# Fitting a nanobody to the helices of an Hpt domain

A helical surface that mixes oily and polar side chains poses a chemical problem. Covering the hydrophobic parts frees water, but any polar group buried along the way needs a new hydrogen-bond partner. The target here, an Hpt domain-containing protein from a Gemmatimonadales bacterium, presented such a surface to a 122-residue nanobody.

Target sequence: MTEPESGGPLLDPAAFVRLREWGGDELLRKMIELFIQNTPARMDQIRTGVTDGDADAIERGAHSLKSSCGNLGAEQTRALAQRMETLGEESRLDEARALLPELDTTYDATLRAMIQARDRNVKEKTE

Starting nanobody: QVQLQESGGGLVQAGGSLRLSCAASGNISDTNNVGWYRQAPGKERELVAGIFFLGPTAYADSVKGRFTISRDNAKNTVYLQMNSLKPEDTAVYYCAVILNILRVDSADGNYWGQGTQVTVSS

Here is the predicted structure of the unmutated complex.
């Protein structure tokens, strides 16, 4: 469906347009801030779940990360979180461990891009 | 995964009120976006009201001040209070869990209820 996933943008700008249409700059800023504030804990839940062999923690953390990414057009991380969620749900722990490095790297890049988007939108608003 | 059931639709006179409910069989906690959409005959499905990840809400301009979305996490239920109804509000109203804002109609984008008819007579 999404091929190649690693070749696309980390943040699809159409999601920001959609959020602005729905609730203006105020909704977009709040959603970006919530992503930045809350997704690190979701990613930590996944990492710890892999380390501890806790499939339920993997599934719950991945579910939340997937939703946050889908809100903001972070499709690459969303797709990986979807795969991780399925692996947690089915208790496929070796596969989850194998997927974690790619999810981790992609998420870190996505978070940095989100911080830059926040900073750019704040500066543009004060103009 | 998540099954959604809308209720509360019906026939109402213009100026009246209805309260729609969306009961979920799965987790619709603060980590999910939930929206009410509507589709009138010959028109595209449109977001009417949304309650988003950890609390922000949004409303279509055509319903601002008249409709209110709310969430009761203990009951796994989202509500749409519709006041001052107009004939233009006539549509099938759908509850959705919004997983991917860009893929509203795809199988991997959202979970949808079956819809409830709202008819506003003049």
């Amino acid at each position: 469906m999404t091929e190649p996933e690693s070749g696309g943008p980390l943040l699809d700008p159409a999601a920001f347009v959609r959020l602005r249409e729905w609730g203006g700059d105020e909704l977009l800023r709040k959603m970006i801030e919530l992503f930045i504030q809350n997704t690190p804990a979701r990613m930590d839940q996944i990492r710890t779940g892999v380390t501890d062999g806790d499939a339920d923690a993997i599934e719950r953390g991945a579910h939340s990360l997937k939703s946050s990414c889908g809100n903001l057009g972070a499709e690459q991380t969303r797709a990986l979180a979807q795969r991780m969620e399925t692996l947690g749900e089915e208790s496929r722990l070796d596969e989850a461990r194998a997927l974690l490095p790619e999810l981790d790297t992609t998420y870190d890049a996505t978070l940095r891009a989100m911080i830059q988007a926040r900073d750019r939108n704040v500066k543009e608003k004060t103009e | 995964q998540v099954q959604l059931q809308e209720s509360g639709g019906g026939l109402v006179q213009a100026g009246g009120s209805l309260r729609l409910s969306c009961a979920a069989s799965g987790n619709i906690s603060d980590t999910n976006n939930v929206g009410w959409y509507r589709q009138a005959p010959g028109k595209e499905r449109e977001l009417v009201a949304g309650i988003f990840f950890l609390g922000p809400t949004a409303y279509a301009d055509s319903v601002k001040g008249r409709f209110t979305i709310s969430r009761d996490n203990a009951k796994n239920t989202v509500y749409l209070q519709m006041n001052s109804l107009k004939p233009e509000d006539t549509a099938v109203y759908y509850c959705a869990v919004i997983l991917n804002i860009l893929r509203v109609d795809s199988a991997d984008g959202n979970y949808w209820g079956q819809g409830t008819q709202v008819t506003v007579s003049s």

All structures and binding outcomes below came from computation, and none was measured. Residues are numbered sequentially along each chain, not by an antibody numbering scheme.

At the start, the nanobody's CDR1 loop hydrogen-bonded to target S67 and N71. CDR2 covered target W22, L27, M31 and L34, with framework residue L47 also against W22, while CDR3 reached the stretch from D12 to W22. Each round mutated the parent sequence, meaning the best nanobody up to that point.

## Round 1: F53->Y, P56->A

With F53->Y and P56->A in CDR2, the nanobody underperformed the parent sequence in silico. F53 had rested against target L34, and P56 against K30 and L34. The variant could not be placed reliably, leaving it unclear whether the added hydroxyl or the loss of proline's rigid ring was responsible.

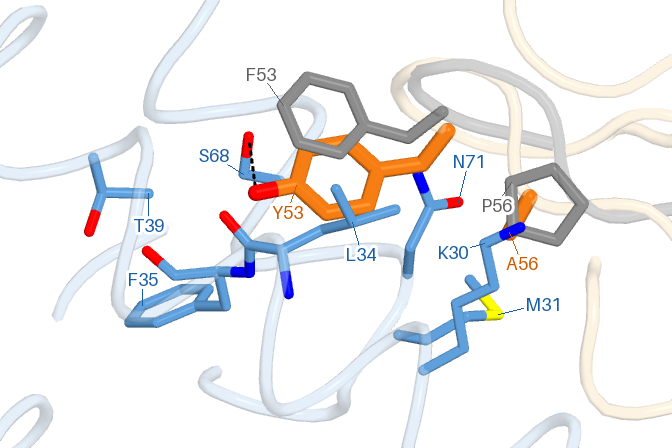
F53->Y and P56->A near target K30, M31 and L34, with old side chains in gray, new ones in orange and target residues in blue. Throughout, dashed lines are the polar contacts of just the one model drawn; the description keeps to bonds found in a majority of the models.

## Round 2: T31->W, N32->M

The CDR1 pair T31->W and N32->M outperformed the parent sequence by a wide margin in silico. T31 had offered a backbone hydrogen bond to target S67. The much larger tryptophan lay against target N38, R42 and S64 and hydrogen-bonded to S64, while binder S29 gained a bond to target H63.

Methionine, like the asparagine before it, only grazed target H63 and S67. The contacts therefore suggested tryptophan as the main contributor, though it was not tested alone. Both mutations were carried forward.

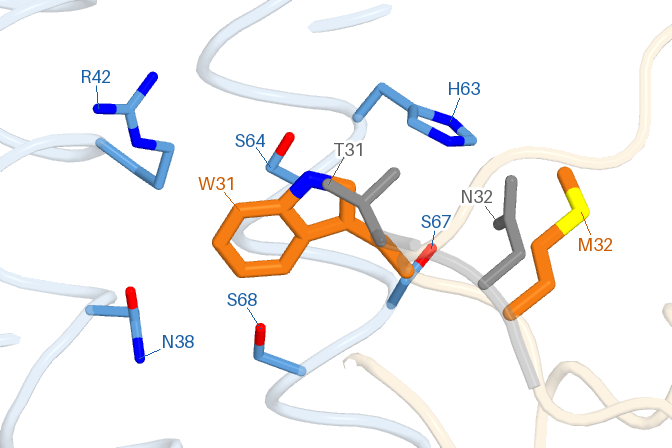
T31->W and N32->M beside target N38, R42, H63, S64 and S67.

## Round 3: S29->N, I101->A, L102->F

Combining S29->N in CDR1 with I101->A and L102->F in CDR3 gave a design that underperformed badly in silico. I101 had nestled among target A15, R18, L19, W22 and N71, with backbone hydrogen bonds to R18 and G70. Alanine kept only the W22 contact, probably being too short to fill the space.

F102 touched target A15, G70 and G73 but gave up D12 and A14, and N29 lost the bond to target H63.

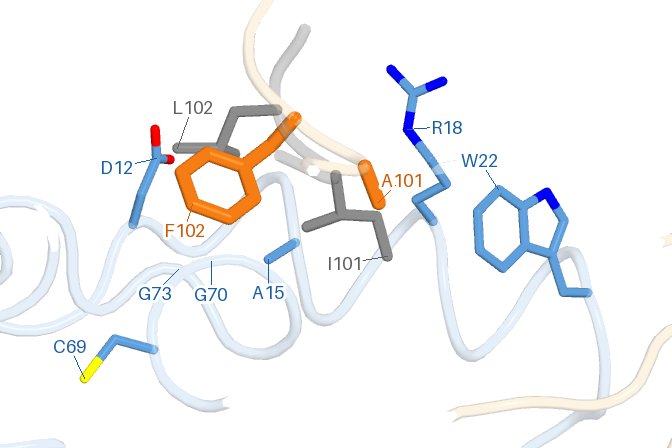
L102->F and I101->A among target D12, A15, R18, W22 and G70.

## Round 4: F53->M, N100->G

F53->M with N100->G also underperformed heavily in silico. In the parent sequence, the F53 ring now sat among target M31, L34, F35, S68 and N71. Methionine, hydrophobic but slender, lost L34 and F35. Glycine erased N100's hydrogen bond to target E75, and neighboring I101 slipped off target R18, L19 and W22, perhaps because CDR3 had become more flexible.

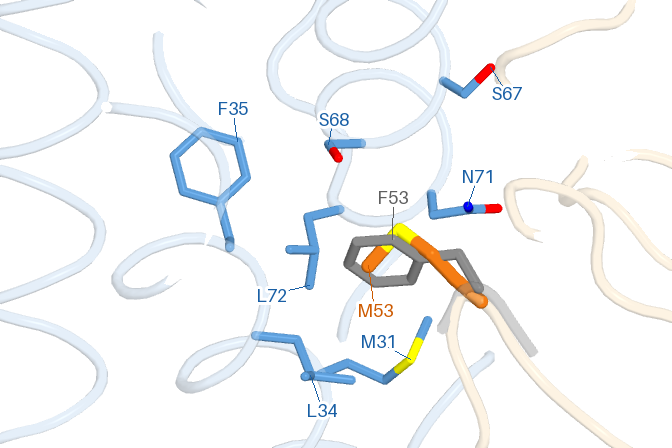
F53->M beside target M31, L34, F35, S68 and N71.

## Round 5: M32->E, N33->S, L102->N

In silico, M32->E, N33->S and L102->N together far outperformed the parent sequence. Where methionine had only brushed target H63, glutamate lay against it and formed a hydrogen bond. S33 preserved the bond to target N71. In CDR3, N102 stayed against target A14 and A15 while hydrogen-bonding to D12 and the A15 backbone, which leucine's side chain could not do.

Binder W31 gained contact with target T39 and a backbone bond to S67, and binder I98 gained a backbone bond to target N71. The bonds from binder S29 to target H63 and from W31 to target S64 disappeared. Better polar pairing plausibly explained the gain, and all three mutations entered the parent sequence.

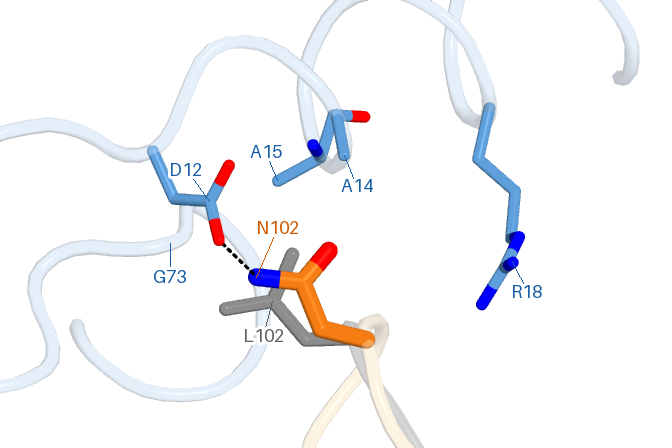
L102->N next to target D12, A14 and A15.

## Round 6: W31->N, A107->S, N110->L

The variant carrying W31->N, A107->S and N110->L markedly underperformed in silico. Asparagine hydrogen-bonded to target S64 and kept the backbone bond to S67, but lost tryptophan's reach across N38, T39, R42 and S68. CDR3 positions 107 and 110 made no lasting contact before or after. The smaller footprint was the likeliest cause, although indirect effects on CDR3 remained possible.

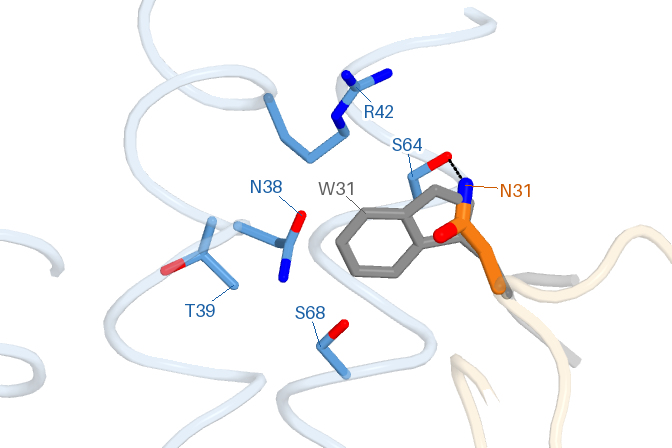
W31->N facing target N38, T39, R42, S64 and S68.

## Round 7: E32->Y, N100->D, I101->E

After E32->Y, N100->D and I101->E, the design underperformed severely in silico. No trustworthy binding geometry emerged, so any explanation rested on the old contacts. Tyrosine replaced the partner of target H63, aspartate put a negative charge where N100 had bonded to the acidic target E75, and glutamate brought another into I101's largely hydrophobic niche.

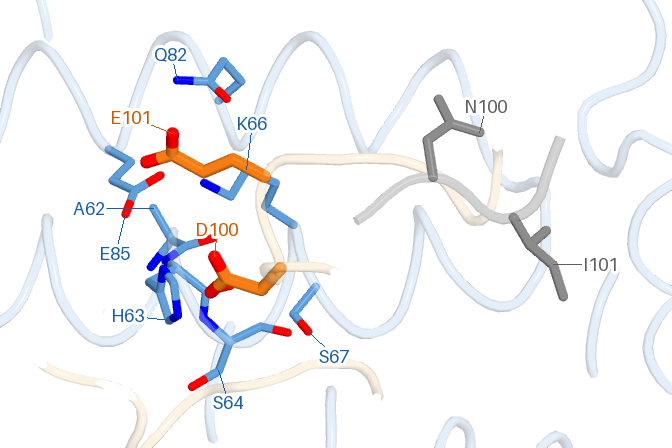
I101->E and N100->D, with the variant overlaid on the parent sequence's pose and target H63, K66, S67 and E85 drawn.

## Round 8: W31->I, F53->P, N102->L

W31->I, F53->P and N102->L produced a nanobody that greatly underperformed in silico. Isoleucine touched target H63 and S64 and kept the backbone bond to S67, but fell short of N38, T39 and R42. Proline made only glancing contacts where F53 had sat among target M31, F35, S68, N71 and L72. Leucine stayed in place without N102's hydrogen bonds.

Binder N100 also lost its bond to target E75. New contacts from binder F52 and P56 to target L19 and M31 evidently did not compensate.

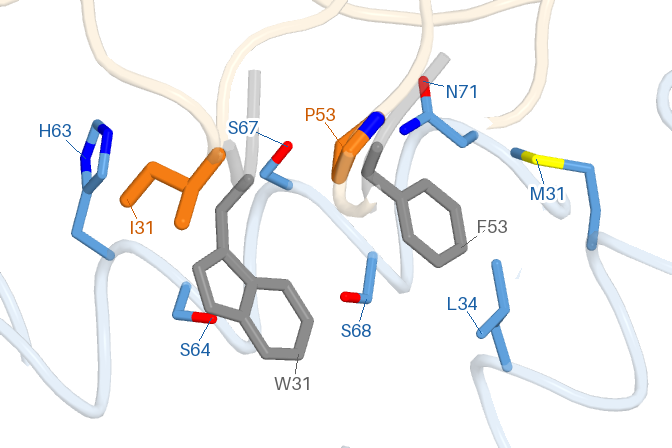
W31->I and F53->P near target M31, L34, H63, S64 and N71.

## Round 9: W31->T, F53->Y, N102->L

The parent sequence far outperformed the W31->T, F53->Y and N102->L variant in silico. Threonine retained just the backbone bond to target S67, and leucine again lacked the bonds to target D12 and A15. Tyrosine hydrogen-bonded to target S68 but left M31, F35, N71 and L72, suggesting that a polar bond was a poor trade for hydrophobic burial.

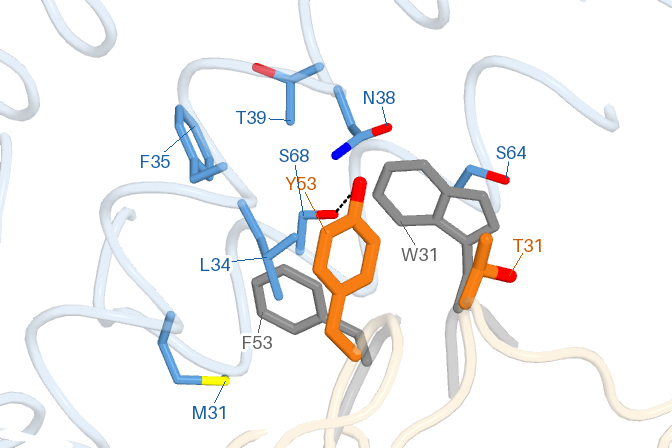
F53->Y and W31->T with target M31, F35, N38, S64 and S68.

## Round 10: F53->I, I101->F

Exchanging side chains through F53->I and I101->F made the design underperform sharply in silico. I53 touched target S67 and N71 but missed the hydrophobic M31, F35 and L72. F101 kept much of isoleucine's surroundings, yet lost target R18 and the backbone bond to G70. Binder W31 also withdrew from target N38, T39 and S68. The overall composition was unchanged, so shape and placement appeared to matter.

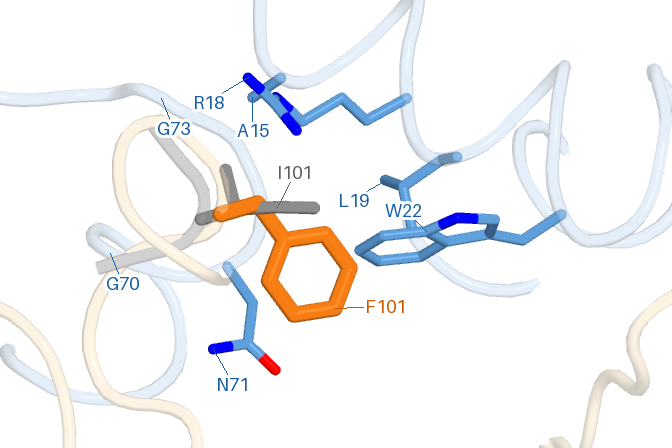
I101->F among target A15, R18, L19, W22 and G70.

## Round 11: W31->T, F53->Y, P56->A

A design with W31->T, F53->Y and P56->A substantially underperformed in silico. Threonine only skimmed target S64 and S67, and alanine lost proline's close fit against target K30 and L34. This time tyrosine hydrogen-bonded to the backbone of target M31 and F35 while touching L34, S68 and N71. Its hydroxyl had found partners, but that did not offset the combined losses.

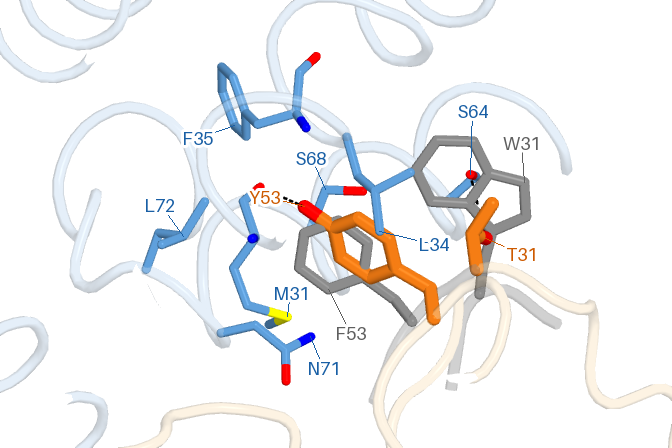
F53->Y and W31->T beside target M31, L34, F35, S64 and S68.

## Round 12: F52->Y, L99->E

F52->Y and L99->E roughly matched the parent sequence in silico. In CDR2, Y52 preserved phenylalanine's contacts with target W22, L27 and M31 and added a hydrogen bond to W22. Position 99 in CDR3 remained at the fringe of target G70 and N71.

Binder A58 and A60 gained contact with target W22, while I101 lost it and N100 lost its bond to target E75. Gains and losses may have canceled, and neither mutation was kept.

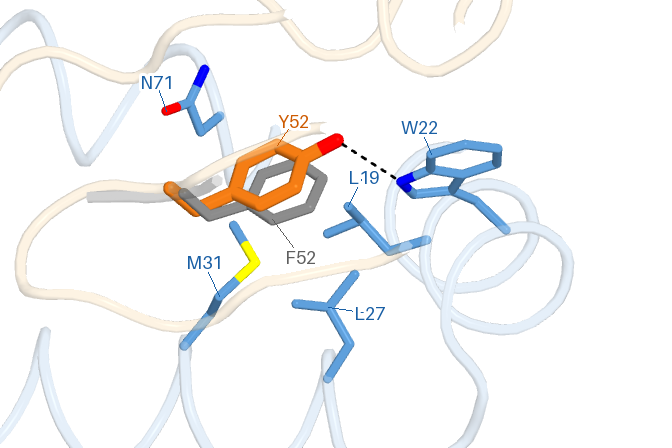
F52->Y against target W22, L27 and M31.

## Round 13: E32->K, T57->E

With E32->K and T57->E, the nanobody underperformed by a large margin in silico. The modelled complex was too uncertain to yield contacts. Lysine reversed the charge facing target H63 and could not accept a hydrogen bond as glutamate could. T57 had only brushed target L27, but a new charge near that leucine might also have been costly.

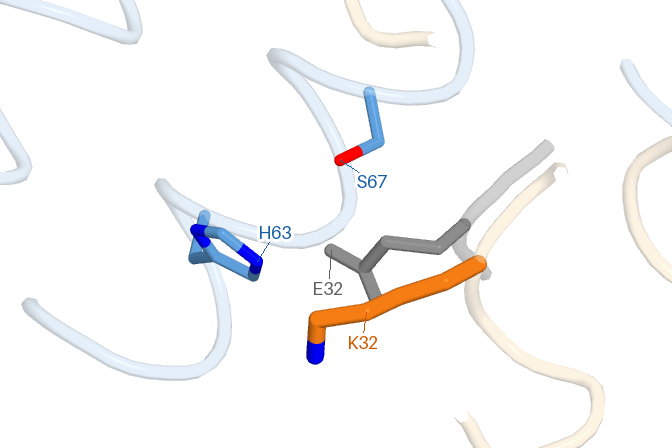
E32->K near target H63 and S67.

## Round 14: F52->N, N102->G

Pairing F52->N with N102->G led to steep underperformance in silico. The smaller, polar N52 still reached target W22 and L27 but lost M31. Glycine hardly engaged target D12, A14 or A15. The whole nanobody shifted, with W31 leaving target T39, S64 and S67 for L34 and N71. Weakening two separate anchors may have allowed the slide.

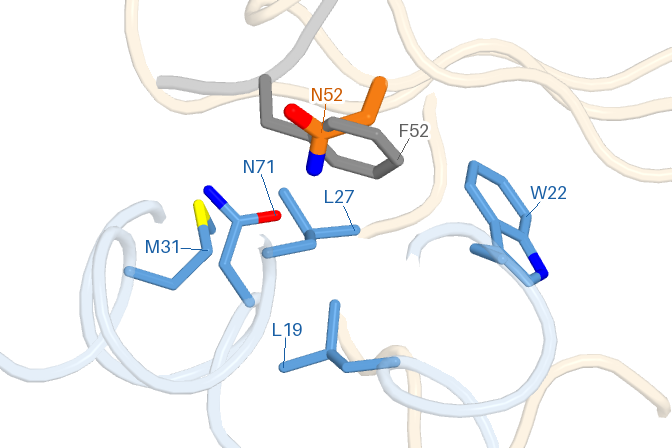
F52->N beside target W22, L27 and M31.

## Round 15: S33->Y, F52->G

S33->Y and F52->G strongly underperformed the parent sequence in silico. The variant had no dependable placement on the target. Glycine removed the ring that had covered target W22, L27 and M31, while tyrosine may have been too bulky where serine, and earlier asparagine, had bonded to target N71.

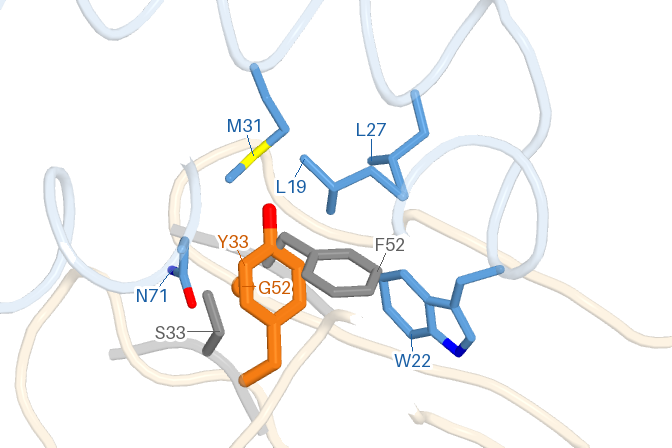
S33->Y and F52->G near target W22, L27, M31 and N71.

## Round 16: F53->P, N102->L

The F53->P and N102->L variant underperformed drastically in silico. Proline contacted only target N71, and leucine gave up the bonds to target D12 and A15. Binder W31 lost its hold on target T39 and S67, and I98 its backbone bond to target N71. These were the mutations of round 8 without W31->I, so retaining tryptophan was not enough to rescue them.

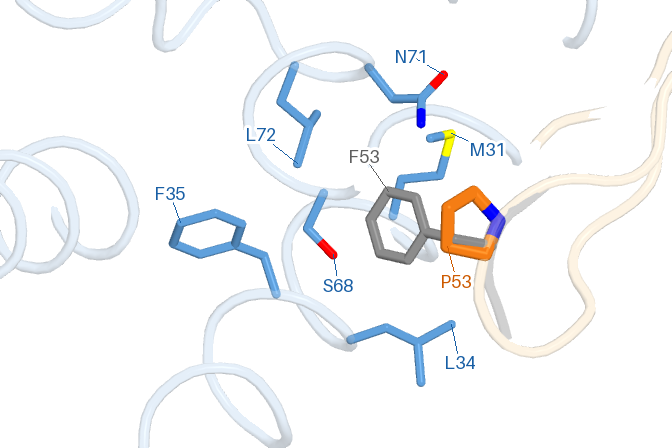
F53->P facing target M31, F35, S68, N71 and L72.

## Round 17: F52->Y, L54->D, A58->S

In silico, the CDR2 trio F52->Y, L54->D and A58->S considerably underperformed. Its position on the target was unresolved. Y52 had been tolerated in round 12, and A58 had only grazed target W22, G23 and L27. That made aspartate the leading suspect, since it put a charge where leucine had leaned against target L34 and N38.

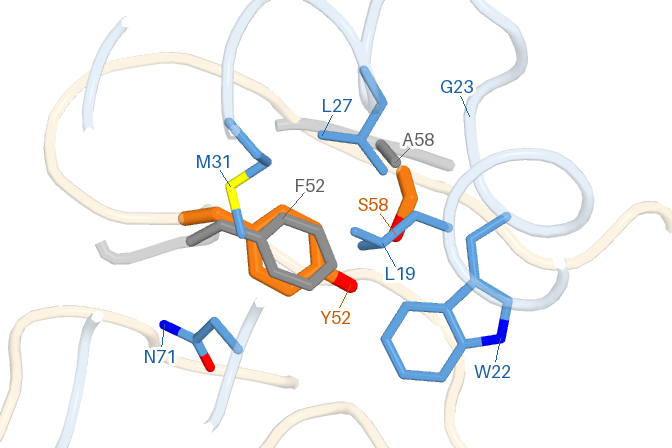
F52->Y and A58->S near target W22, G23, L27 and M31.

## The resulting design

The best nanobody was the one from round 5, carrying T31->W, N32->E, N33->S and L102->N relative to the start. It far outperformed the starting design in silico, with a confidently predicted interface.

Final nanobody: QVQLQESGGGLVQAGGSLRLSCAASGNISDWESVGWYRQAPGKERELVAGIFFLGPTAYADSVKGRFTISRDNAKNTVYLQMNSLKPEDTAVYYCAVILNINRVDSADGNYWGQGTQVTVSS

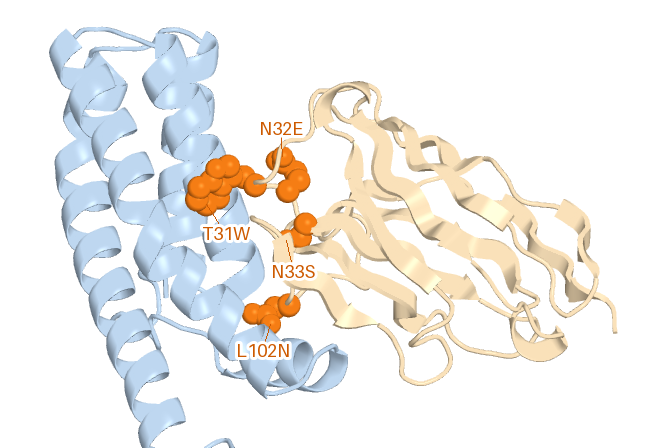
The whole final complex, with the target in pale blue, the binder in pale orange and side chains that differ from the start as orange spheres.

## What this target wants from a binder

The predictions favored a well-fitted hydrophobic center. That meant an aromatic ring at binder position 52 over target W22, L27 and M31, phenylalanine at 53 against target M31, F35 and L72, and isoleucine at 101 among target A15, L19 and W22. Binder L54 and P56 covered target L34, and tryptophan at 31 spanned target N38, T39, R42, S64 and S68.

Around that center, they favored matched polar groups: glutamate at binder position 32 for target H63, a small hydrogen-bonding residue at 33 for N71, asparagine at 100 for E75, and asparagine at 102 for D12 and the A15 backbone.

They disfavored designs that shrank binder W31, F52 or I101, replaced F53 or E32, or put acidic side chains at 54, 100 or 101. Because mutations always came in groups, these preferences were inferred from recurring patterns. Across those patterns, a new hydrogen bond was predicted to help only when the surrounding fit survived.